Researcher: The target is a bacterial DUF4242 domain-containing protein, with this sequence: MPQFVIEREMPGAGKLGPEELKGASQGSCNVLRELGPEIQWVHSYVTDDKIYCVYRAPSEELIRKHAVTAGFPANSIAQVRATIDPTTAE

The starting minibinder is: SLAYLNLIIRLIESSDSDTELKRYGATLNEILEAAEREGDEGVKRRTYEAYSAILRAQGRIAAENQ

The predicted pose of the binder on its target:
Amino acid sequence: MPQFVIEREMPGAGKLGPEELKGASQGSCNVLRELGPEIQWVHSYVTDDKIYCVYRAPSEELIRKHAVTAGFPANSIAQVRATIDPTTAE
Amino acid sequence: SLAYLNLIIRLIESSDSDTELKRYGATLNEILEAAEREGDEGVKRRTYEAYSAILRAQGRIAAENQ
Repeated sequence: MPQFVIEREMPGAGKLGPEELKGASQGSCNVLRELGPEIQWVHSYVTDDKIYCVYRAPSEELIRKHAVTAGFPANSIAQVRATIDPTTAE
Repeated sequence: SLAYLNLIIRLIESSDSDTELKRYGATLNEILEAAEREGDEGVKRRTYEAYSAILRAQGRIAAENQ
């Protein structure tokens, strides 16, 4: 199944505490239950002013539908073509 | 408009409902699309701040429900 990285502009995201992140995560999970099993949230990286989300889904369109339904921005959506790490150099 | 966005942010911050927050998010999507078409950088920036307010409100509601 295709994998995507979504960039979301969220000013002040890096200052969110554990309770705030828990609530946001619960909101996302509620929307994912509504959309069905074809879209899967893998994890997200929260930085100072952006959140980078990693999803598996059949298409970019379903990723955008999730964003619209959840009320989150999707500033860019990029399909992952390869994953590399230090072992790739070996 | 910025006045409308400031009102929405206040409503988000006082909301007790995940359903309301989802509706506000849909409104923000429409405002962002219009601001993109018009090149209104001030409205765009404030809209992103409003999305962050939704995250904070979701955290507040989750804490209250525990």

Modeller: Every structure and binding effect discussed here is computed, not measured.

Researcher: The first round is E49Q+A62V, both in the binder's third helix. E49 rests against target P11, and A62 grazes target G23 and Q26. How does it fare?

Modeller: It comes out behind in the prediction. The variant cannot be placed on the target with confidence, so there are no new contacts to explain why.

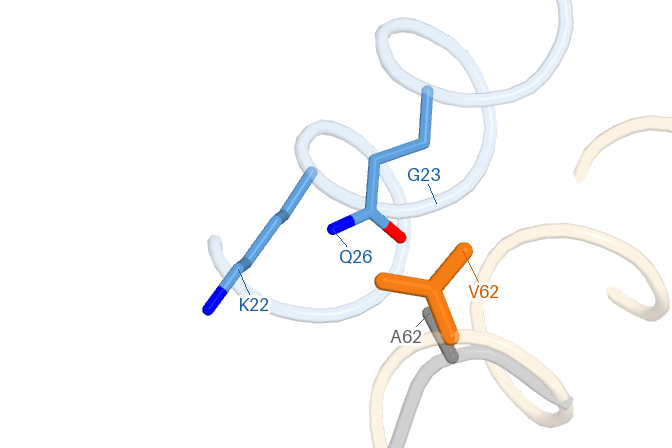
A62V near target K22, G23 and Q26, with the variant laid onto the parent's pose, the old side chain gray, the new one orange and target residues blue. Dashes in these pictures mark polar contacts in a single prediction; the text goes by what most predictions agree on, which may be fewer bonds.

Researcher: What about Y48M+Q58T, on the same helix?

Modeller: Binder Y48 lies against target E9, P11, P73 and N75, hydrogen-bonding to N75, while Q58 meets target G23 and A24. The pair is predicted to bind worse, and its pose is uncertain. Methionine cannot make tyrosine's hydrogen bond and threonine has less reach than glutamine, but neither can be singled out.

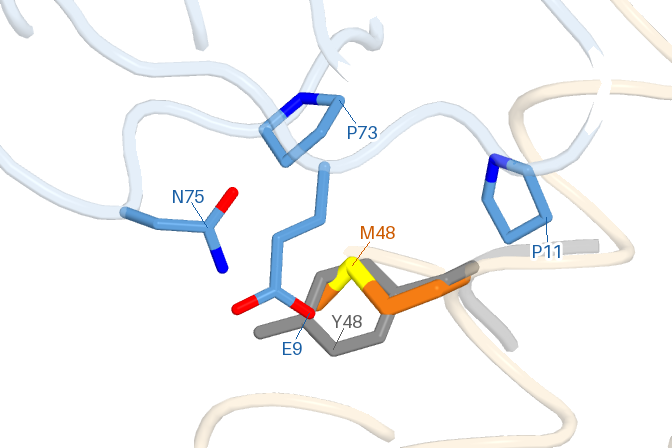
Y48M with target E9, P11, P73 and N75.

Researcher: In the binder's second helix, D18 brushes target N30 and K22 forms a salt bridge with target E34. What does D18E+K22Y do?

Modeller: It ranks about level with the parent, which stays. Tyrosine has no charge for a salt bridge, but without a reliable pose I cannot say whether anything compensates.

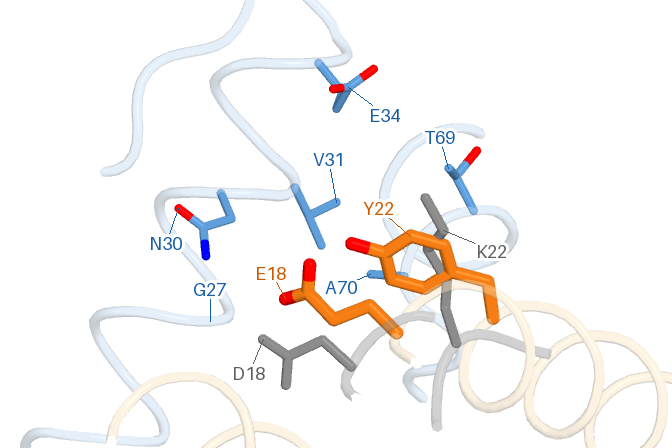
K22Y and D18E near target N30, V31, E34 and A70.

Researcher: And E36D+Y48H?

Modeller: Binder E36, in the second helix, has no lasting contact with the target, and Y48 covers the patch around target P11 and N75. This variant is less likely to bind, by the model. Histidine is a smaller, more polar ring, though no trustworthy pose emerges to show whether that matters.

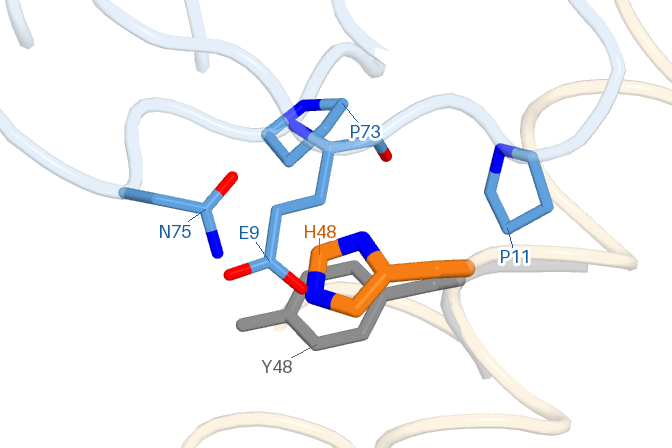
Y48H beside target E9, P11, P73 and N75.

Researcher: Next is E49R+Y51W. Binder E49 touches target P11, and Y51 sits against target M10, G71, F72 and P73.

Modeller: That ranks worse, with no settled placement. Tryptophan may be too bulky against those target loops, or the charge reversal at binder position 49 may be unfavorable.

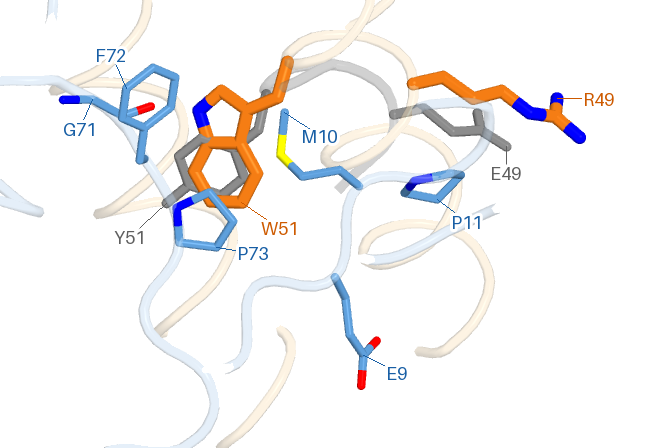
Y51W and E49R with target M10, P11, G71, F72 and P73.

Researcher: How about Y48F+A63I? Binder Y48 has its hydrogen bond to target N75, and A63, late in the third helix, just reaches target E19.

Modeller: The prediction is essentially unchanged, so the parent stands. F48 touches the same residues without the hydrogen bond, and I63 leans on target E19. Binder S52 and A62 also settle against target P11 and G23, respectively. Either the hydroxyl matters little or the added packing offsets its loss.

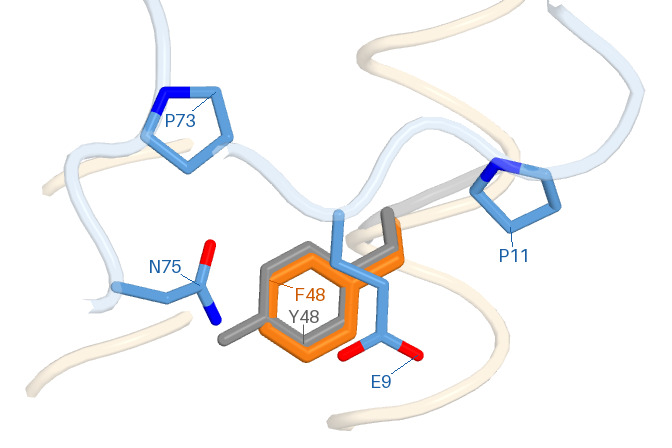
Y48F against target E9, P11, P73 and N75.

Researcher: Y48S+Y51F replaces both binder tyrosines, one spanning target E9, P11, P73 and N75, the other target M10 and G71 to P73. What happens?

Modeller: It is predicted to bind far better and becomes the parent. S48 touches only target E9 and P11, and F51 keeps target G71, F72 and P73. Binder N29, in the second helix, gains a hydrogen bond to the target's F72 backbone. Binder K22 trades its salt bridge for contact with target A70, and L55 loses target F72. Removing a ring and a hydroxyl may let the helices seat differently, though the substitutions share the credit.

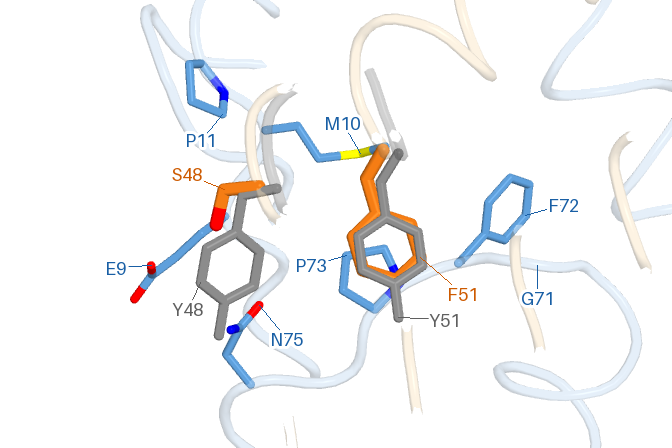
Y51F and Y48S with target E9, P11, G71, F72 and P73.

Researcher: From that parent, what does E49P+F51W give? Binder E49 is still on target P11, and F51 on target G71 to P73.

Modeller: The model puts it far behind and finds no convincing pose. Proline lacks the backbone NH that a helix needs and may distort this one. Tryptophan at binder position 51 has also appeared in a losing pair before.

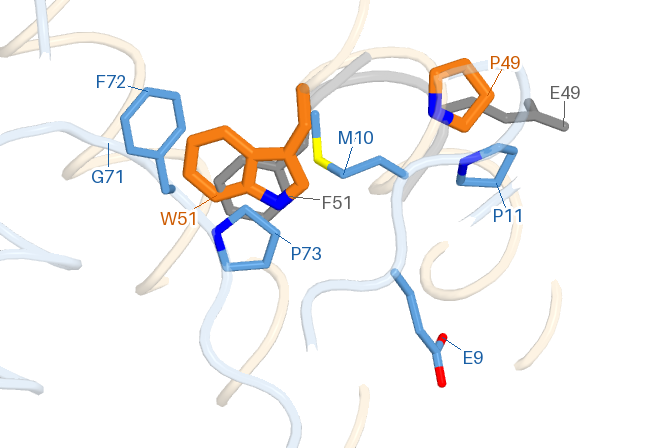
F51W and E49P near target P11, G71, F72 and P73.

Researcher: Then F51Y+Q58I, with binder F51 on that same loop and Q58 on target G23?

Modeller: This ranks worse. I58 keeps target G23, but Y51 loses target G71. Binder K22 leaves target A70, and N29's bond to the target's F72 backbone disappears. The restored hydroxyl may disturb the fit against the loop, although isoleucine could contribute too.

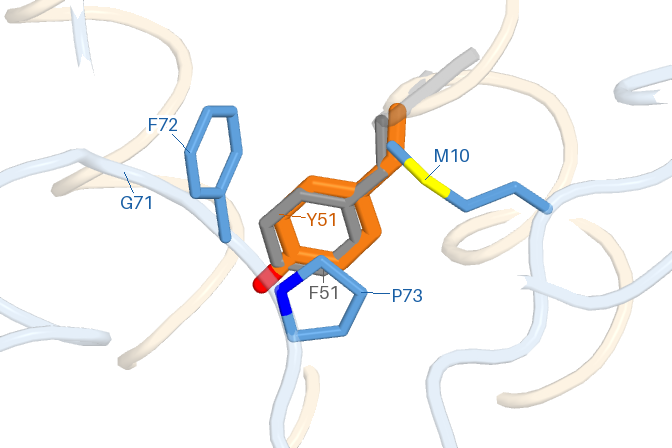
Y51 replacing F51 beside target M10, G71, F72 and P73.

Researcher: What of D18E+Q58Y? In this parent, binder D18 has no persistent partner and Q58 touches target G23.

Modeller: The pair comes out ahead in the prediction and is carried forward. The longer E18 hydrogen-bonds to target N30. Y58 spreads over target G23, A24, G27 and F72, and hydrogen-bonds to the target's A70 backbone. Binder K22 regains its salt bridge with target E34, and L55 returns to target F72. Glycine and alanine leave an open face on the target helix, which plausibly suits a flat ring. D18E was in a neutral pair earlier, but neither substitution is isolated.

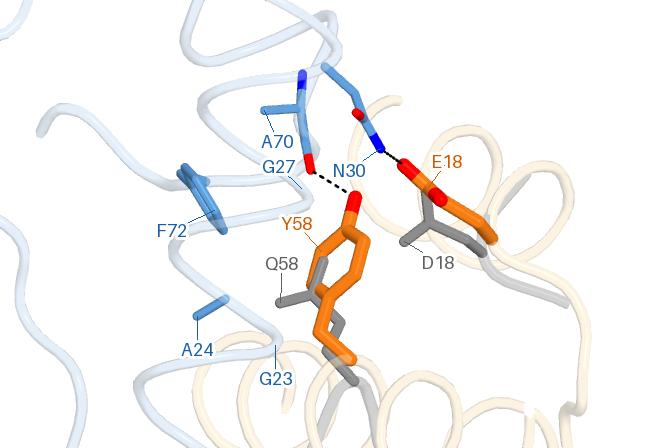
Q58Y and D18E with target G23, A24, G27, N30, A70 and F72.

Researcher: Now L32R+S52T. Binder L32, in the second helix, skims target P73 and N75, and S52, in the third, hydrogen-bonds to the target's P11 backbone.

Modeller: It is predicted to bind worse. T52 preserves the hydrogen bond, R32 only brushes target A74 and N75, and binder N29 loses a contact with target V68. Threonine's extra methyl or arginine's bulk may nudge the helices, but the contacts give little explanation.

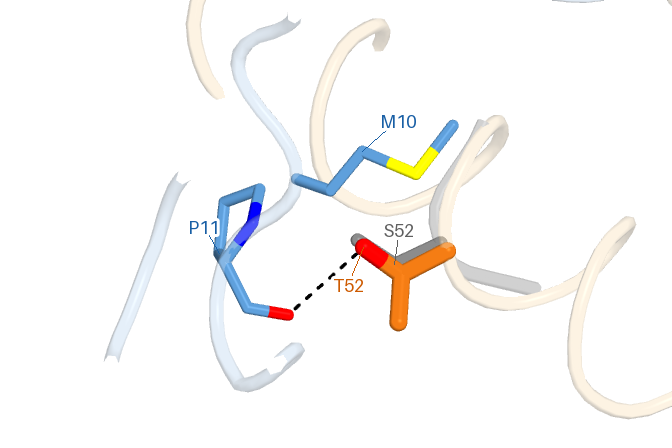
S52T next to target M10 and P11.

Researcher: And A26K+I54R? Binder A26, in the second helix, lightly touches target V68, and I54, in the third, grazes target G71.

Modeller: That ranks far worse. K26 makes only glancing contacts, while R54 lies on target G71 and hydrogen-bonds to the target's A70 and G71 backbones. Binder K22, F51 and R56 pick up target T69, M10 and E20, respectively. However, binder N29, L55 and Y58 lose target V68, F72 and A24. The long charged side chains seem to shift the binder, and new hydrogen bonds may not repay the lost nonpolar packing.

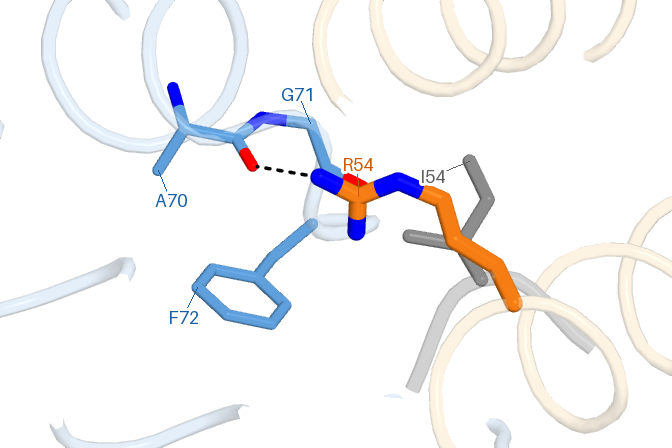
I54R beside target A70, G71 and F72.

Researcher: What does K22R+F51K do, given binder K22's salt bridge to target E34 and F51's place on target G71 to P73?

Modeller: By the model it is much less likely to bind, and its position is unresolved. Arginine could retain a salt bridge, so the likelier cause is putting charged lysine where a ring covered a nonpolar loop.

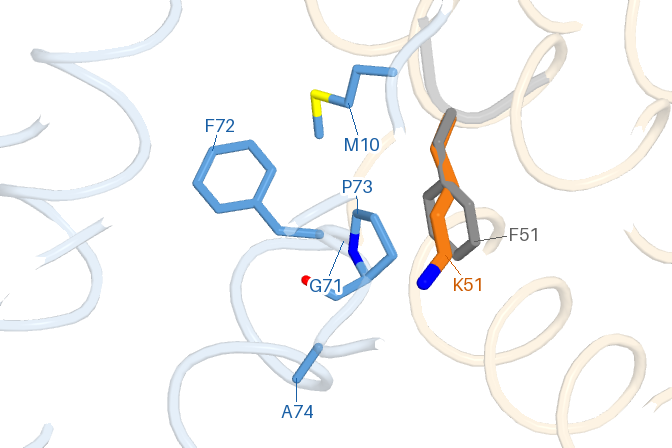
F51K near target M10, G71, F72 and P73, with the variant laid onto the parent's pose.

Researcher: How does E36Q+L55R compare? Binder E36 now just reaches target N75, and L55 nestles among target M10, L16, A24 and F72.

Modeller: It falls far behind in the prediction, with no dependable pose. The surroundings of binder position 55 are hydrophobic, so burying arginine's charge there is probably costlier than the mild change to glutamine.

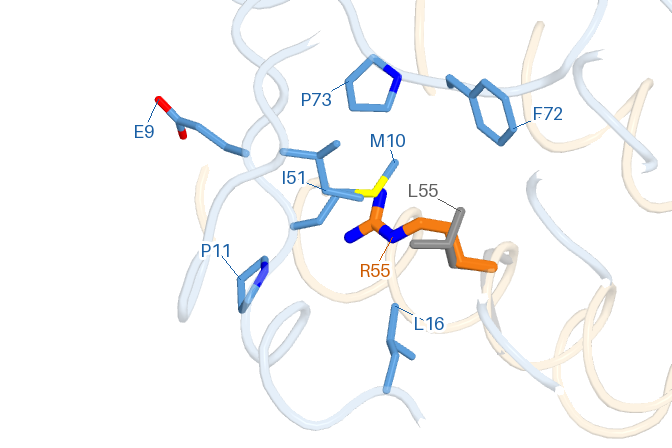
L55R near target M10, L16, I51 and F72, with the variant laid onto the parent's pose.

Researcher: Take K44R+E49F, in the binder's third helix. K44 has no regular contact with the target, and E49 rests on target P11.

Modeller: The variant ranks worse. R44 forms a salt bridge with target E9, but F49 hardly meets target P11. The weakened contact may outweigh the salt bridge, which could be worth little if exposed to water.

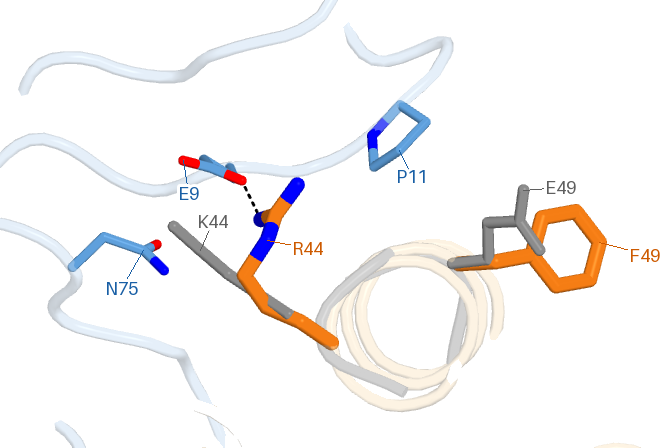
K44R and E49F with target E9, P11 and N75.

Researcher: What about S48A+L55V? Binder S48 touches target E9 and P11, and L55 occupies the pocket of target M10, L16, A24 and F72.

Modeller: This is predicted to stabilize the complex and becomes the parent. A48 and V55 keep the same partners, so the contacts do not explain the gain. Alanine favors a helix more than serine does, and valine may fit the pocket with less crowding.

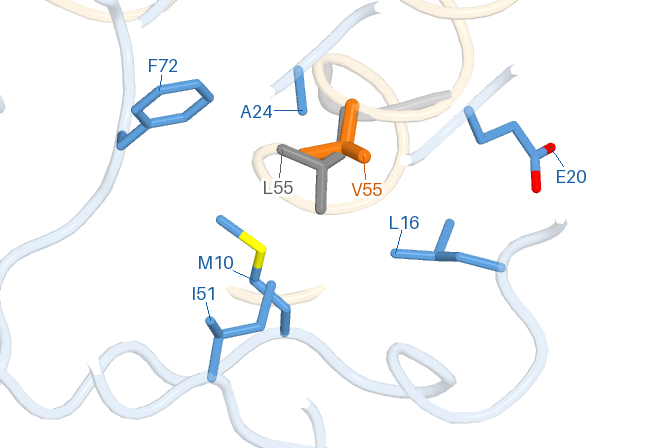
L55V among target M10, L16, A24 and F72.

Researcher: And A48L+E49D, where binder A48 meets target E9 and P11, and E49 meets target P11?

Modeller: It is predicted to bind far worse. L48 keeps both partners, but the shorter D49 scarcely reaches target P11. Binder K44 gains a salt bridge with target E9, while V55 loses target A24. Leucine's bulk may tilt the helix, and aspartate is a poorer helix former than glutamate.

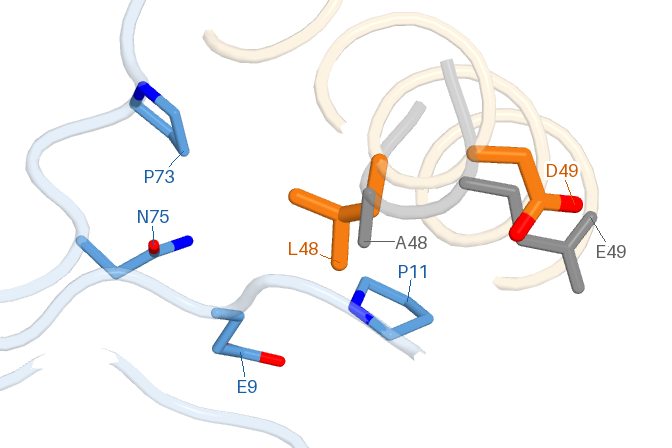
A48L and E49D near target E9, P11, P73 and N75.

Researcher: Which design is best overall?

Modeller: The parent that took up S48A+L55V. Relative to the start it carries D18E+Y48A+Y51F+L55V+Q58Y, ranks far better and has a confidently predicted interface. Its sequence is: SLAYLNLIIRLIESSDSETELKRYGATLNEILEAAEREGDEGVKRRTAEAFSAIVRAYGRIAAENQ

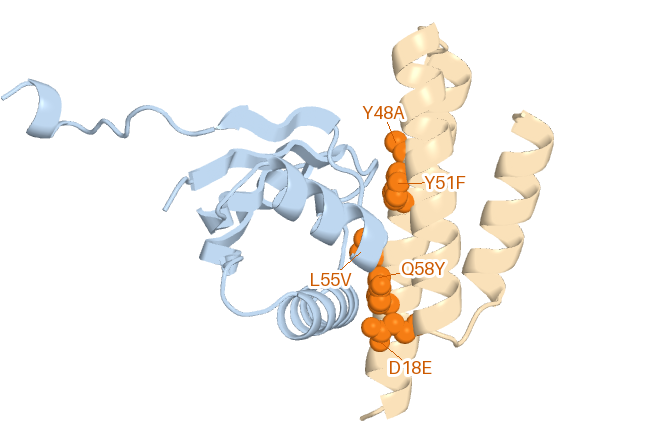
The whole final complex, with the target pale blue, the binder pale orange and side chains that differ from the start as orange spheres.

Researcher: So what does this target want from a binder?

Modeller: Substitutions came in pairs, so preferences at single positions are inferences. The predictions favor a third helix with a small residue at binder position 48 beside target E9 and P11, phenylalanine at 51 on target G71 to P73, and a compact hydrophobe such as valine at 55 among target M10, L16, A24 and F72. Tyrosine at 58 covers target G23, A24 and G27 and bonds to the target's A70 backbone. Binder E49 and S52 hold target P11 by packing and a backbone hydrogen bond, respectively, and every pair that replaced either ranked worse.

From the binder's second helix, the predictions favor polar support: E18 to target N30, K22 to target E34, and N29 to the target's F72 backbone. They disfavor pairs that put positive charge at binder positions 51, 54 or 55, tryptophan at 51, proline at 49, or leucine in place of the small residue at 48. Extra salt bridges and hydrogen bonds do not rescue the modelled binding when packing around them weakens.